Nanobody mutations against an ABM domain-containing protein

Target, an ABM domain-containing protein from Rhodobacterales: MSKHVAEIVTFKLADGVSPADFTALMQRTEGFVRAQDGFVTRQLSQSEDGSWTDYVVWKDMATAQKVAQEFMQQDFTPEVMAAIAPDSASMRHEEVLWQMAP

Starting nanobody, numbered sequentially along the chain: QVQLVESGGGLVRTGGSLRLSCAASGSDGRLPLWKWYRQAPGLQREWIATIPIFNLTVYASSVEGRFTGSRENEETVYLYLNNLEPEDTAVYYCEVYEAKEKRYYWGQGTQVTVSS

This is the structural model for those sequences.
């Protein structure tokens, strides 16, 4: 059985992009992500040092890879990429070994 | 106004390699998303690669494993063409999204010709 996969993207915002504006921009991606047949959960967060984390859990790595490729083709993608500071972003995938919810 | 210039095309034998470059000038804003396309004679333009601002370049299936896209800096991207075949013969174009004006720009293309 495939394990759930966390896709963890960390980054900083480009100059002139407010946290509120970036949050609204990323909310435009909700319909695309929610529609994916392997979507489990997502949260977007900011640390005190100005770093952001987009944390998504997918049912398996194949889903994460498929969605990443399709994400690059969406109408909102150029604006999302423009809102992220150059050379600040990284993405990694981790096997989810344990998860709990209320 | 953004101007894009592709370069690095030429004549190469089957199995050969080339590096294409796309350089932008005249931008007042960010250039966060680049794409490569090609157009063979008599055919429609074909998307072949998308190069975002981070480590996930995506490719069309026809070129995956043979072509590699990379970003040199904020104004230059490359496309490495390996194991070329005659069917890769085409004019190769780059496209960039310019974020301040929210417009796409294209270059005039660079010819790649692969001989048997």
């Amino acid at each position: 059985m495939s394990k759930h996969v966390a896709e963890i993207v960390t980054f900083k915002l480009a100059d002139g992009v407010s946290p509120a504006d970036f949050t609204a921009l990323m909310q435009r991606t909700e319909g695309f992500v929610r529609a994916q047949d392997g979507f489990v959960t997502r949260q977007l967060s900011q640390s005190e040092d100005g770093s952001w984390t987009d944390y998504v859990v997918w049912k398996d790595m194949a889903t994460a890879q498929k969605v990443a490729q399709e994400f690059m083709q969406q109408d909102f993608t150029p604006e999302v990429m423009a809102a992220i500071a150059p050379d600040s972003a990284s993405m990694r995938h981790e096997e989810v070994l344990w998860q709990m919810a209320p | 106004q953004v101007q894009l210039v592709e370069s690095g095309g030429g004549l190469v034998r089957t199995g050969g390699s080339l590096r294409l470059s796309c350089a932008a000038s005249g931008s007042d804003g960010r250039l966060p998303l680049w794409k490569w396309y090609r157009q063979a004679p008599g055919l429609q333009r074909e998307w072949i690669a998308t190069i975002p601002i981070f480590n996930l370049t995506v490719y069309a299936s026809s070129v995956e494993g043979r072509f590699t896209g990379s970003r040199e800096n904020e104004e230059t991207v490359y496309l490495y063409l390996n194991n070329l075949e005659p069917e890769d013969t085409a004019v190769y174009y780059c496209e960039v999204y310019e974020a301040k004006e929210k417009r796409y720009y294209w270059g005039q293309g660079t010819q790649v010709t692969v001989s048997s």

All structures and binding outcomes here were predicted from modeled interfaces, not measured.

The first candidate, R30->Y + L56->F, raised predicted affinity over the starting design. Binder Y30 kept the arginine's contact with target P86 and its hydrogen bond to the I84 backbone, but lay against A82 instead of bonding to it. Binder F56 covered target M72 and M91, as leucine had, while binder K102 lost its salt bridge to target E79. Either ring may have suited these nonpolar patches. This became the reference.

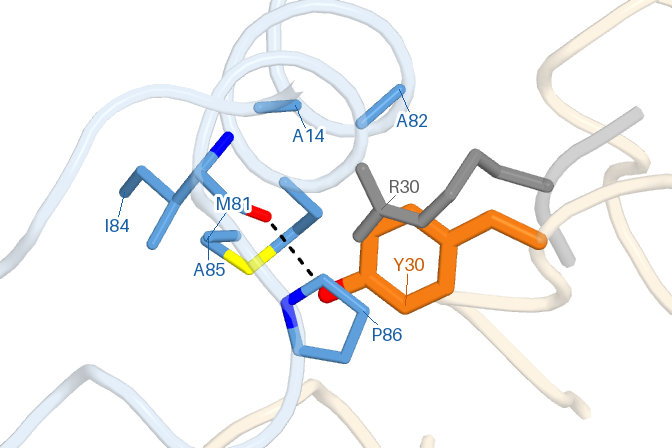
R30->Y beside target A82, I84 and P86, with the old side chain gray, the new one orange and target residues blue. Here and below, any dashes link polar atoms that lie close in one sampled model; only those that persist from model to model count as bonds in the text.

The predicted binding call for Y30->L was a loss. Leucine still met target A82 and P86 but gave up the hydrogen bond to the I84 backbone, suggesting that nonpolar contact alone could not replace tyrosine. The reference stood.

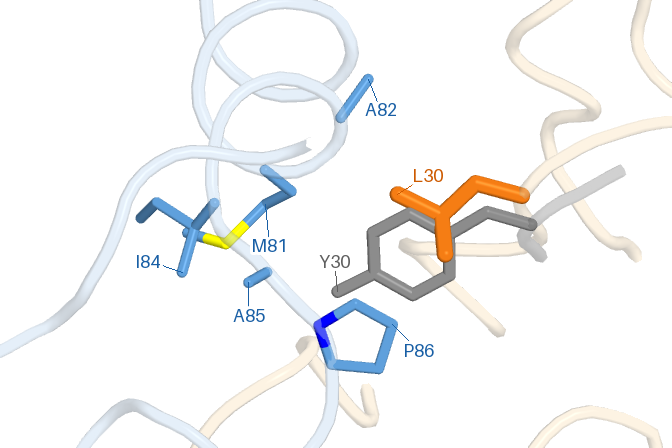
Y30->L near target A82, I84 and P86.

I53->A yielded a binder predicted to grip the target more firmly than the reference. Isoleucine had touched target M81, I84 and A89, whereas alanine met P86 and formed a backbone-to-backbone hydrogen bond with D87. Binder R71 also gained a salt bridge to target D87. The smaller side chain probably let the CDR2 loop approach more closely. This became the reference.

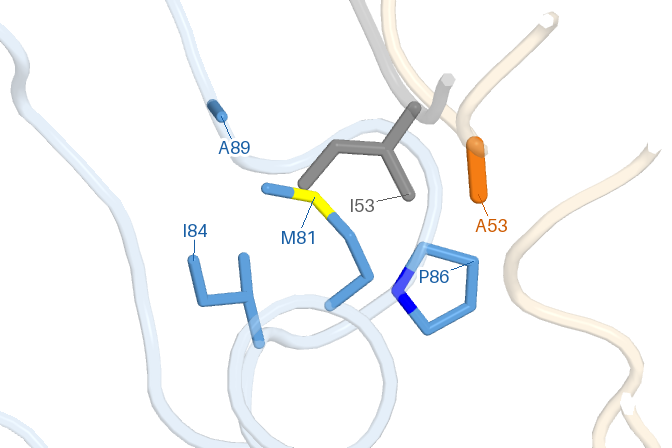
I53->A among target M81, I84, P86 and A89.

L33->V was expected to weaken the complex greatly. In CDR1, the shorter valine kept target P78 but no longer reached T77, and binder P52 and F56 both lost target M72. Leucine's reach may have helped seat the neighboring loop too.

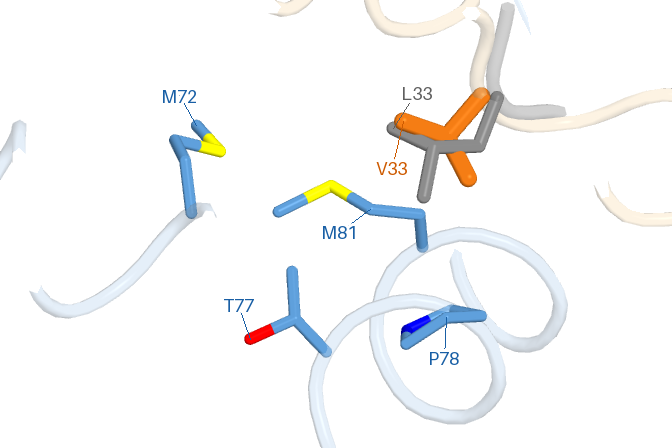
L33->V with target M72, T77, P78 and M81.

Predicted binding after F56->Y + Y104->W improved. Binder Y56 kept target A68 and M72 and added M91. In CDR3, W104 rested against target P78, which the tyrosine had only grazed. Both plausibly buried more nonpolar surface, though neither mutation was tested alone. Both were carried into the new reference.

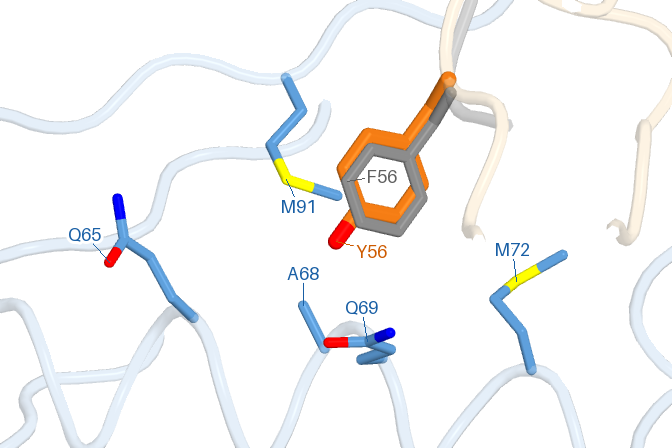
F56->Y beside target A68, M72 and M91.

Y56->P + V58->A sharply lowered predicted affinity. Binder A58 still met target Q69 and M72, but P56 left A68 and M72 and only brushed M91. The hydrogen bonds from binder Y30 and A53 also disappeared. Proline's constrained backbone may have distorted CDR2, in addition to removing the ring.

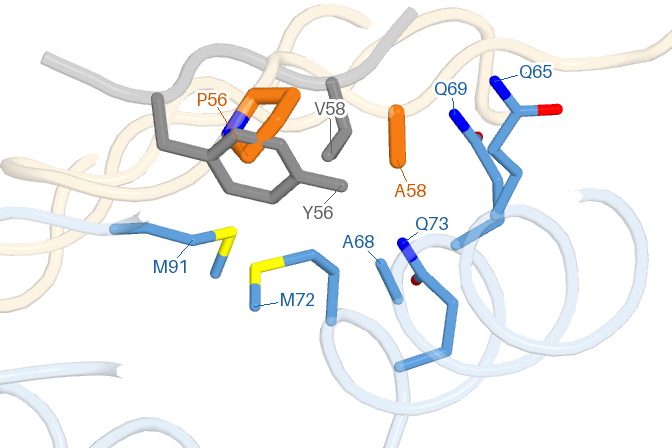
Y56->P + V58->A with target A68, Q69, M72 and M91.

The computed binding call for Y56->R + V58->A was a large loss. The binder could not be placed reliably, so no new contacts could explain the result. A charged side chain may have been a poor match for target A68, M72 and M91, but the shortening at binder position 58, shared with the previous candidate, could also have mattered.

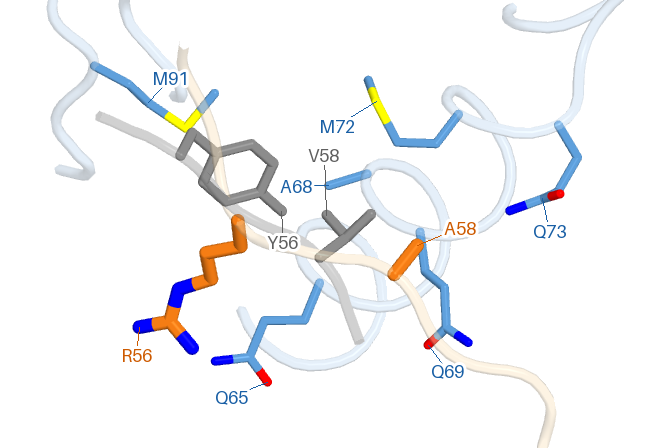
Y56->R + V58->A near target A68, Q69, M72 and M91.

F54->L gave a binder modeled to hold the target far less firmly than the reference. Leucine retained target M81 and A89, yet binder A53 lost target P86 and D87, and binder Y56 lost target M72. The phenyl ring appeared to help position the surrounding loop.

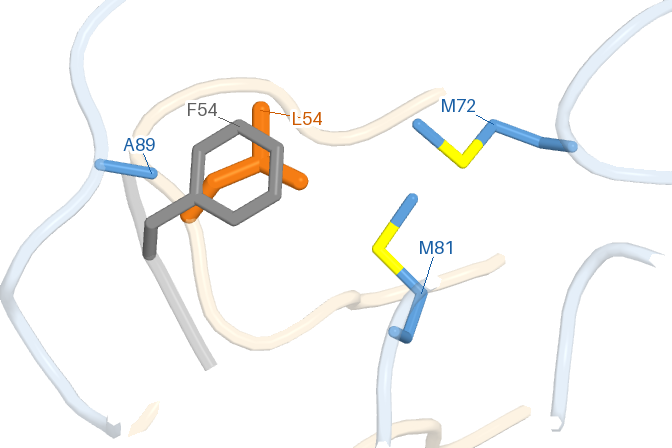
F54->L beside target M72, M81 and A89.

Y30->H + A53->V was expected to weaken the complex. Binder H30 kept only target P86, losing A82 and the bond to I84. Binder V53 met target M81 and I84, much as isoleucine had, at the expense of P86 and the D87 backbone bond. Either missing hydrogen bond could have contributed.

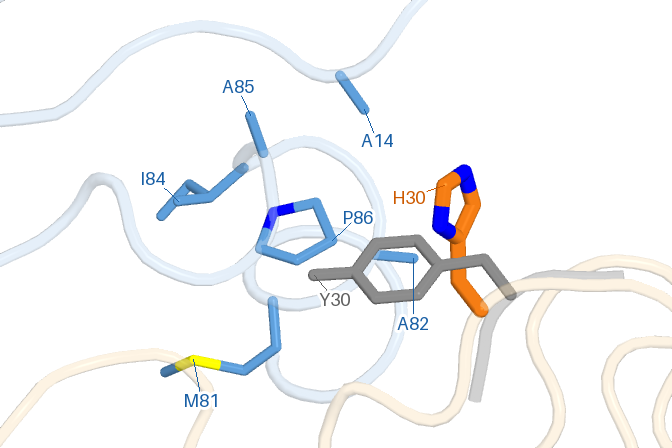
Y30->H with target A82, I84 and P86.

Predicted binding after Y30->S + Y56->T was much reduced. Binder S30 scarcely reached target A82, and binder T56 kept only target M91. Binder A53 also lost its hold on target P86 and D87. These small polar side chains were probably too short to cover what the tyrosines had.

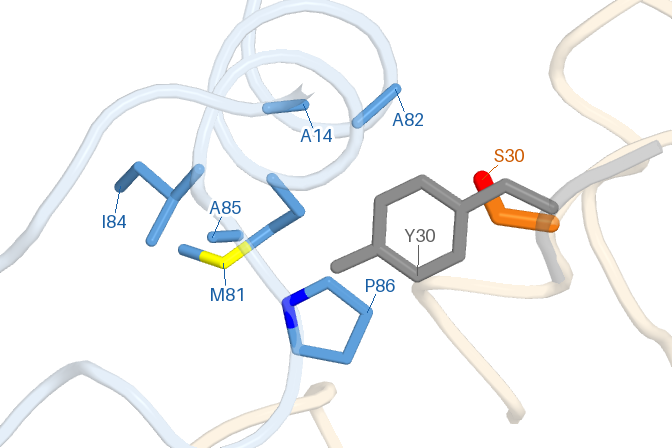
Y30->S near target A82, I84 and P86.

Y30->V + T50->H lowered computed affinity considerably. Binder V30 made no lasting target contact. In CDR2, H50 touched target M72 and Q73, exchanging threonine's hydrogen bond to Q73 for one to the M72 backbone. Whatever histidine contributed, it apparently could not offset the missing tyrosine.

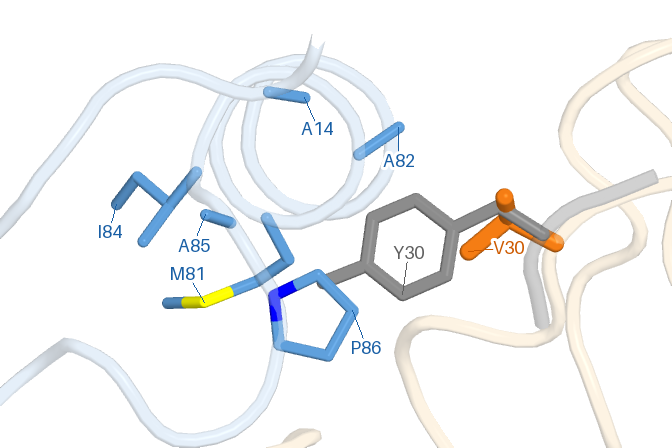
Y30->V with target A82, I84 and P86.

For V58->N + Y97->G, the predicted call was a large loss, and no dependable bound arrangement emerged. Binder V58 had rested on target Q69 and M72, and binder Y97, in CDR3, on target P78. Making one polar and stripping the other's side chain may have removed needed nonpolar support.

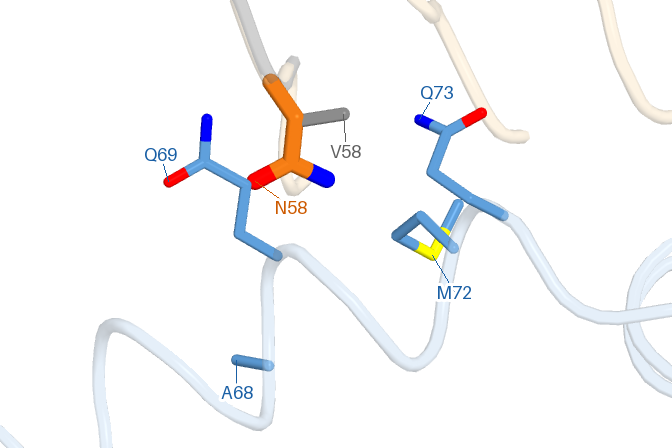
V58->N, overlaid on the reference pose, with target A68, Q69, M72 and Q73.

T50->S + Y97->F yielded a binder predicted to grip about as firmly as the reference. Binder S50 kept target M72 without the Q73 hydrogen bond, and binder F97 kept target P78. Binder L33 shifted from target T77 and P78 to M81, while binder K35 bonded to the target M72 backbone. Gains and losses may have balanced, and the reference was retained.

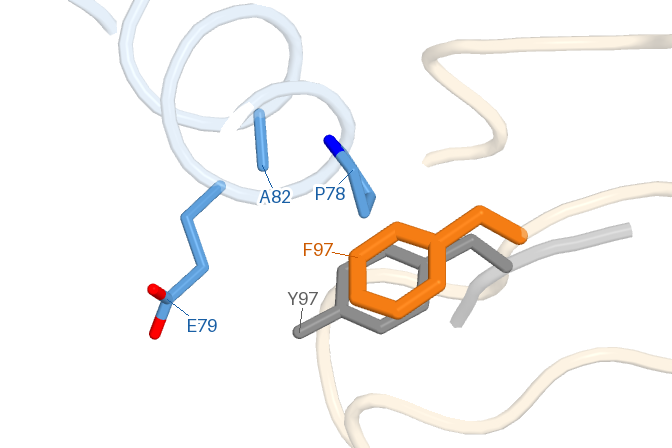
Y97->F beside target P78, E79 and A82.

F54->V was expected to weaken the complex. Valine kept target M81 and A89 and even added I84, so the contacts did not explain the decline. As with leucine, an aliphatic side chain seemed an incomplete substitute for the flat ring.

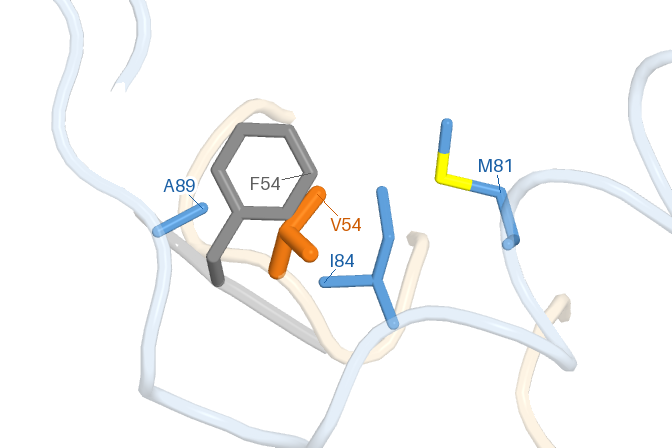
F54->V among target M81, I84 and A89.

Modeled binding after P52->R fell steeply. Binder P52 had sat against target M72, and the variant had no trustworthy placement. A long, charged side chain may have fitted poorly beside the methionine, or CDR2 may have needed proline's rigidity.

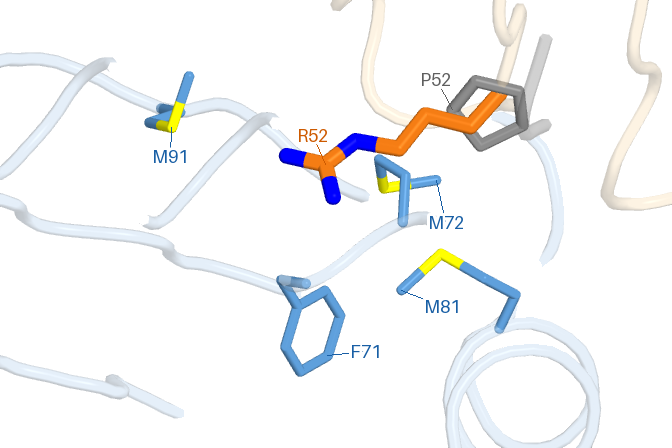
P52->R with target F71, M72, M81 and M91.

F54->L + Y97->L greatly lowered predicted affinity. Binder L54 kept target A89 but lost M81, while binder L97 still met target P78. Binder L33 came away from target T77 and P78. Since F54->L alone had caused a large predicted loss, the effect of Y97->L remained unclear.

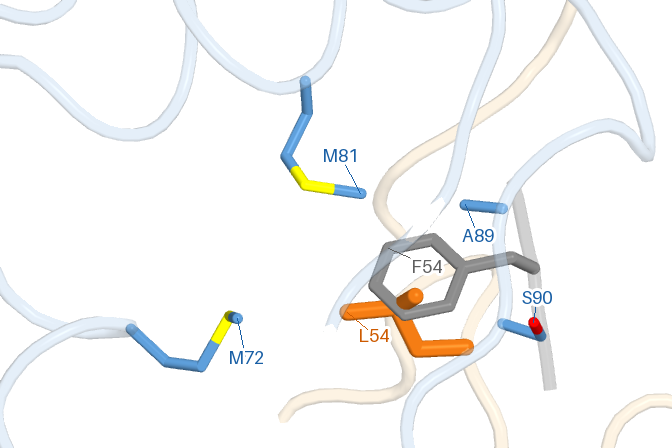
F54->L near target M72, M81, A89 and S90.

The computed call for Y30->R + A53->L was a large loss. Binder R30 touched target P86 and bonded to the A82 and I84 backbones, as at the start. Binder L53 only skimmed target M81 and I84, losing P86 and the D87 bond. This fitted a preference for a small residue at 53, although the arginine may have shared the cost.

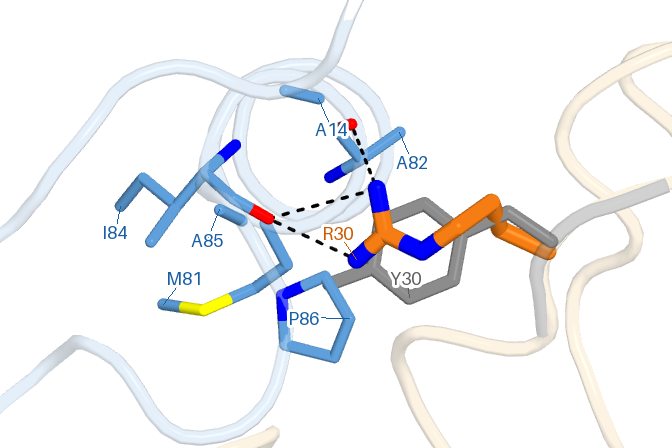
Y30->R beside target A82, I84 and P86.

F54->Y + Y97->T gave a binder predicted to hold far less firmly than the reference, with a placement too uncertain to interpret. The added hydroxyl may have been unwelcome near target M81 and A89, or threonine may have covered target P78 poorly.

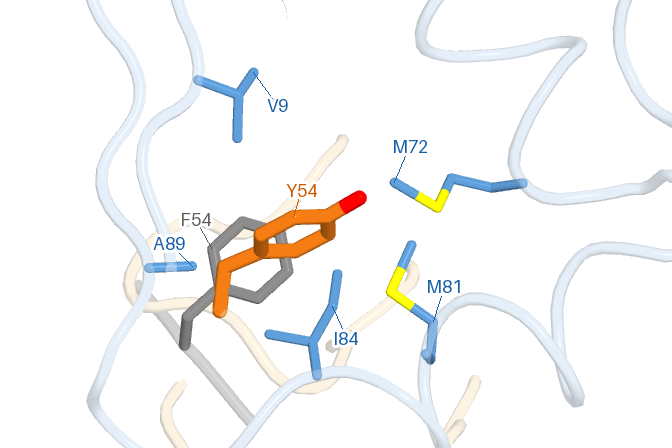
F54->Y with target V9, M72, M81, I84 and A89.

The best design overall was the reference reached with F56->Y + Y104->W. It differed from the start by R30->Y + I53->A + L56->Y + Y104->W and was predicted to bind far better, through a confidently modeled interface.

Final sequence: QVQLVESGGGLVRTGGSLRLSCAASGSDGYLPLWKWYRQAPGLQREWIATIPAFNYTVYASSVEGRFTGSRENEETVYLYLNNLEPEDTAVYYCEVYEAKEKRWYWGQGTQVTVSS

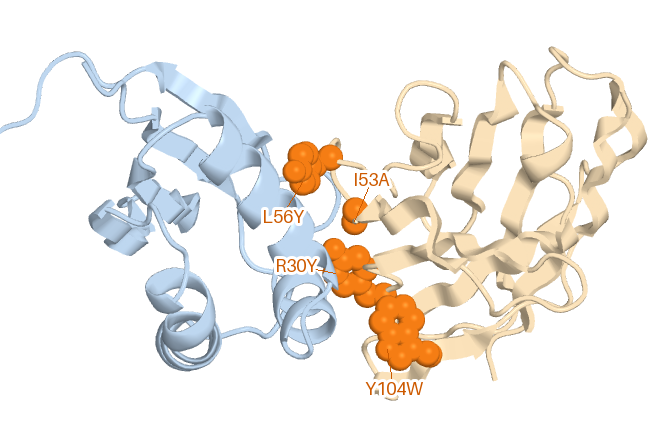
The whole final complex, with the target pale blue, the binder pale orange and side chains differing from the start as orange spheres.

The predictions favored aromatic cover of the target's nonpolar surface, supported by hydrogen bonds to its backbone. In CDR1, that meant tyrosine at 30 for target A82, I84 and P86, and leucine's reach at 33 for target T77 and P78. In CDR2, it meant proline at 52 against target M72, phenylalanine at 54 against target M81 and A89, and a small alanine at 53, which appeared to let the binder's backbone and framework R71 engage target D87.

Evidence from paired mutations, and so less certain, favored binder Y56 over target A68, M72 and M91, binder V58 against target Q69 and M72, and aromatic rings at binder 97 and 104 around target P78. The predictions argued against replacing the rings at binder 30, 54 or 56, shortening 33, enlarging 53, or bringing arginine to the target's methionine-rich patch.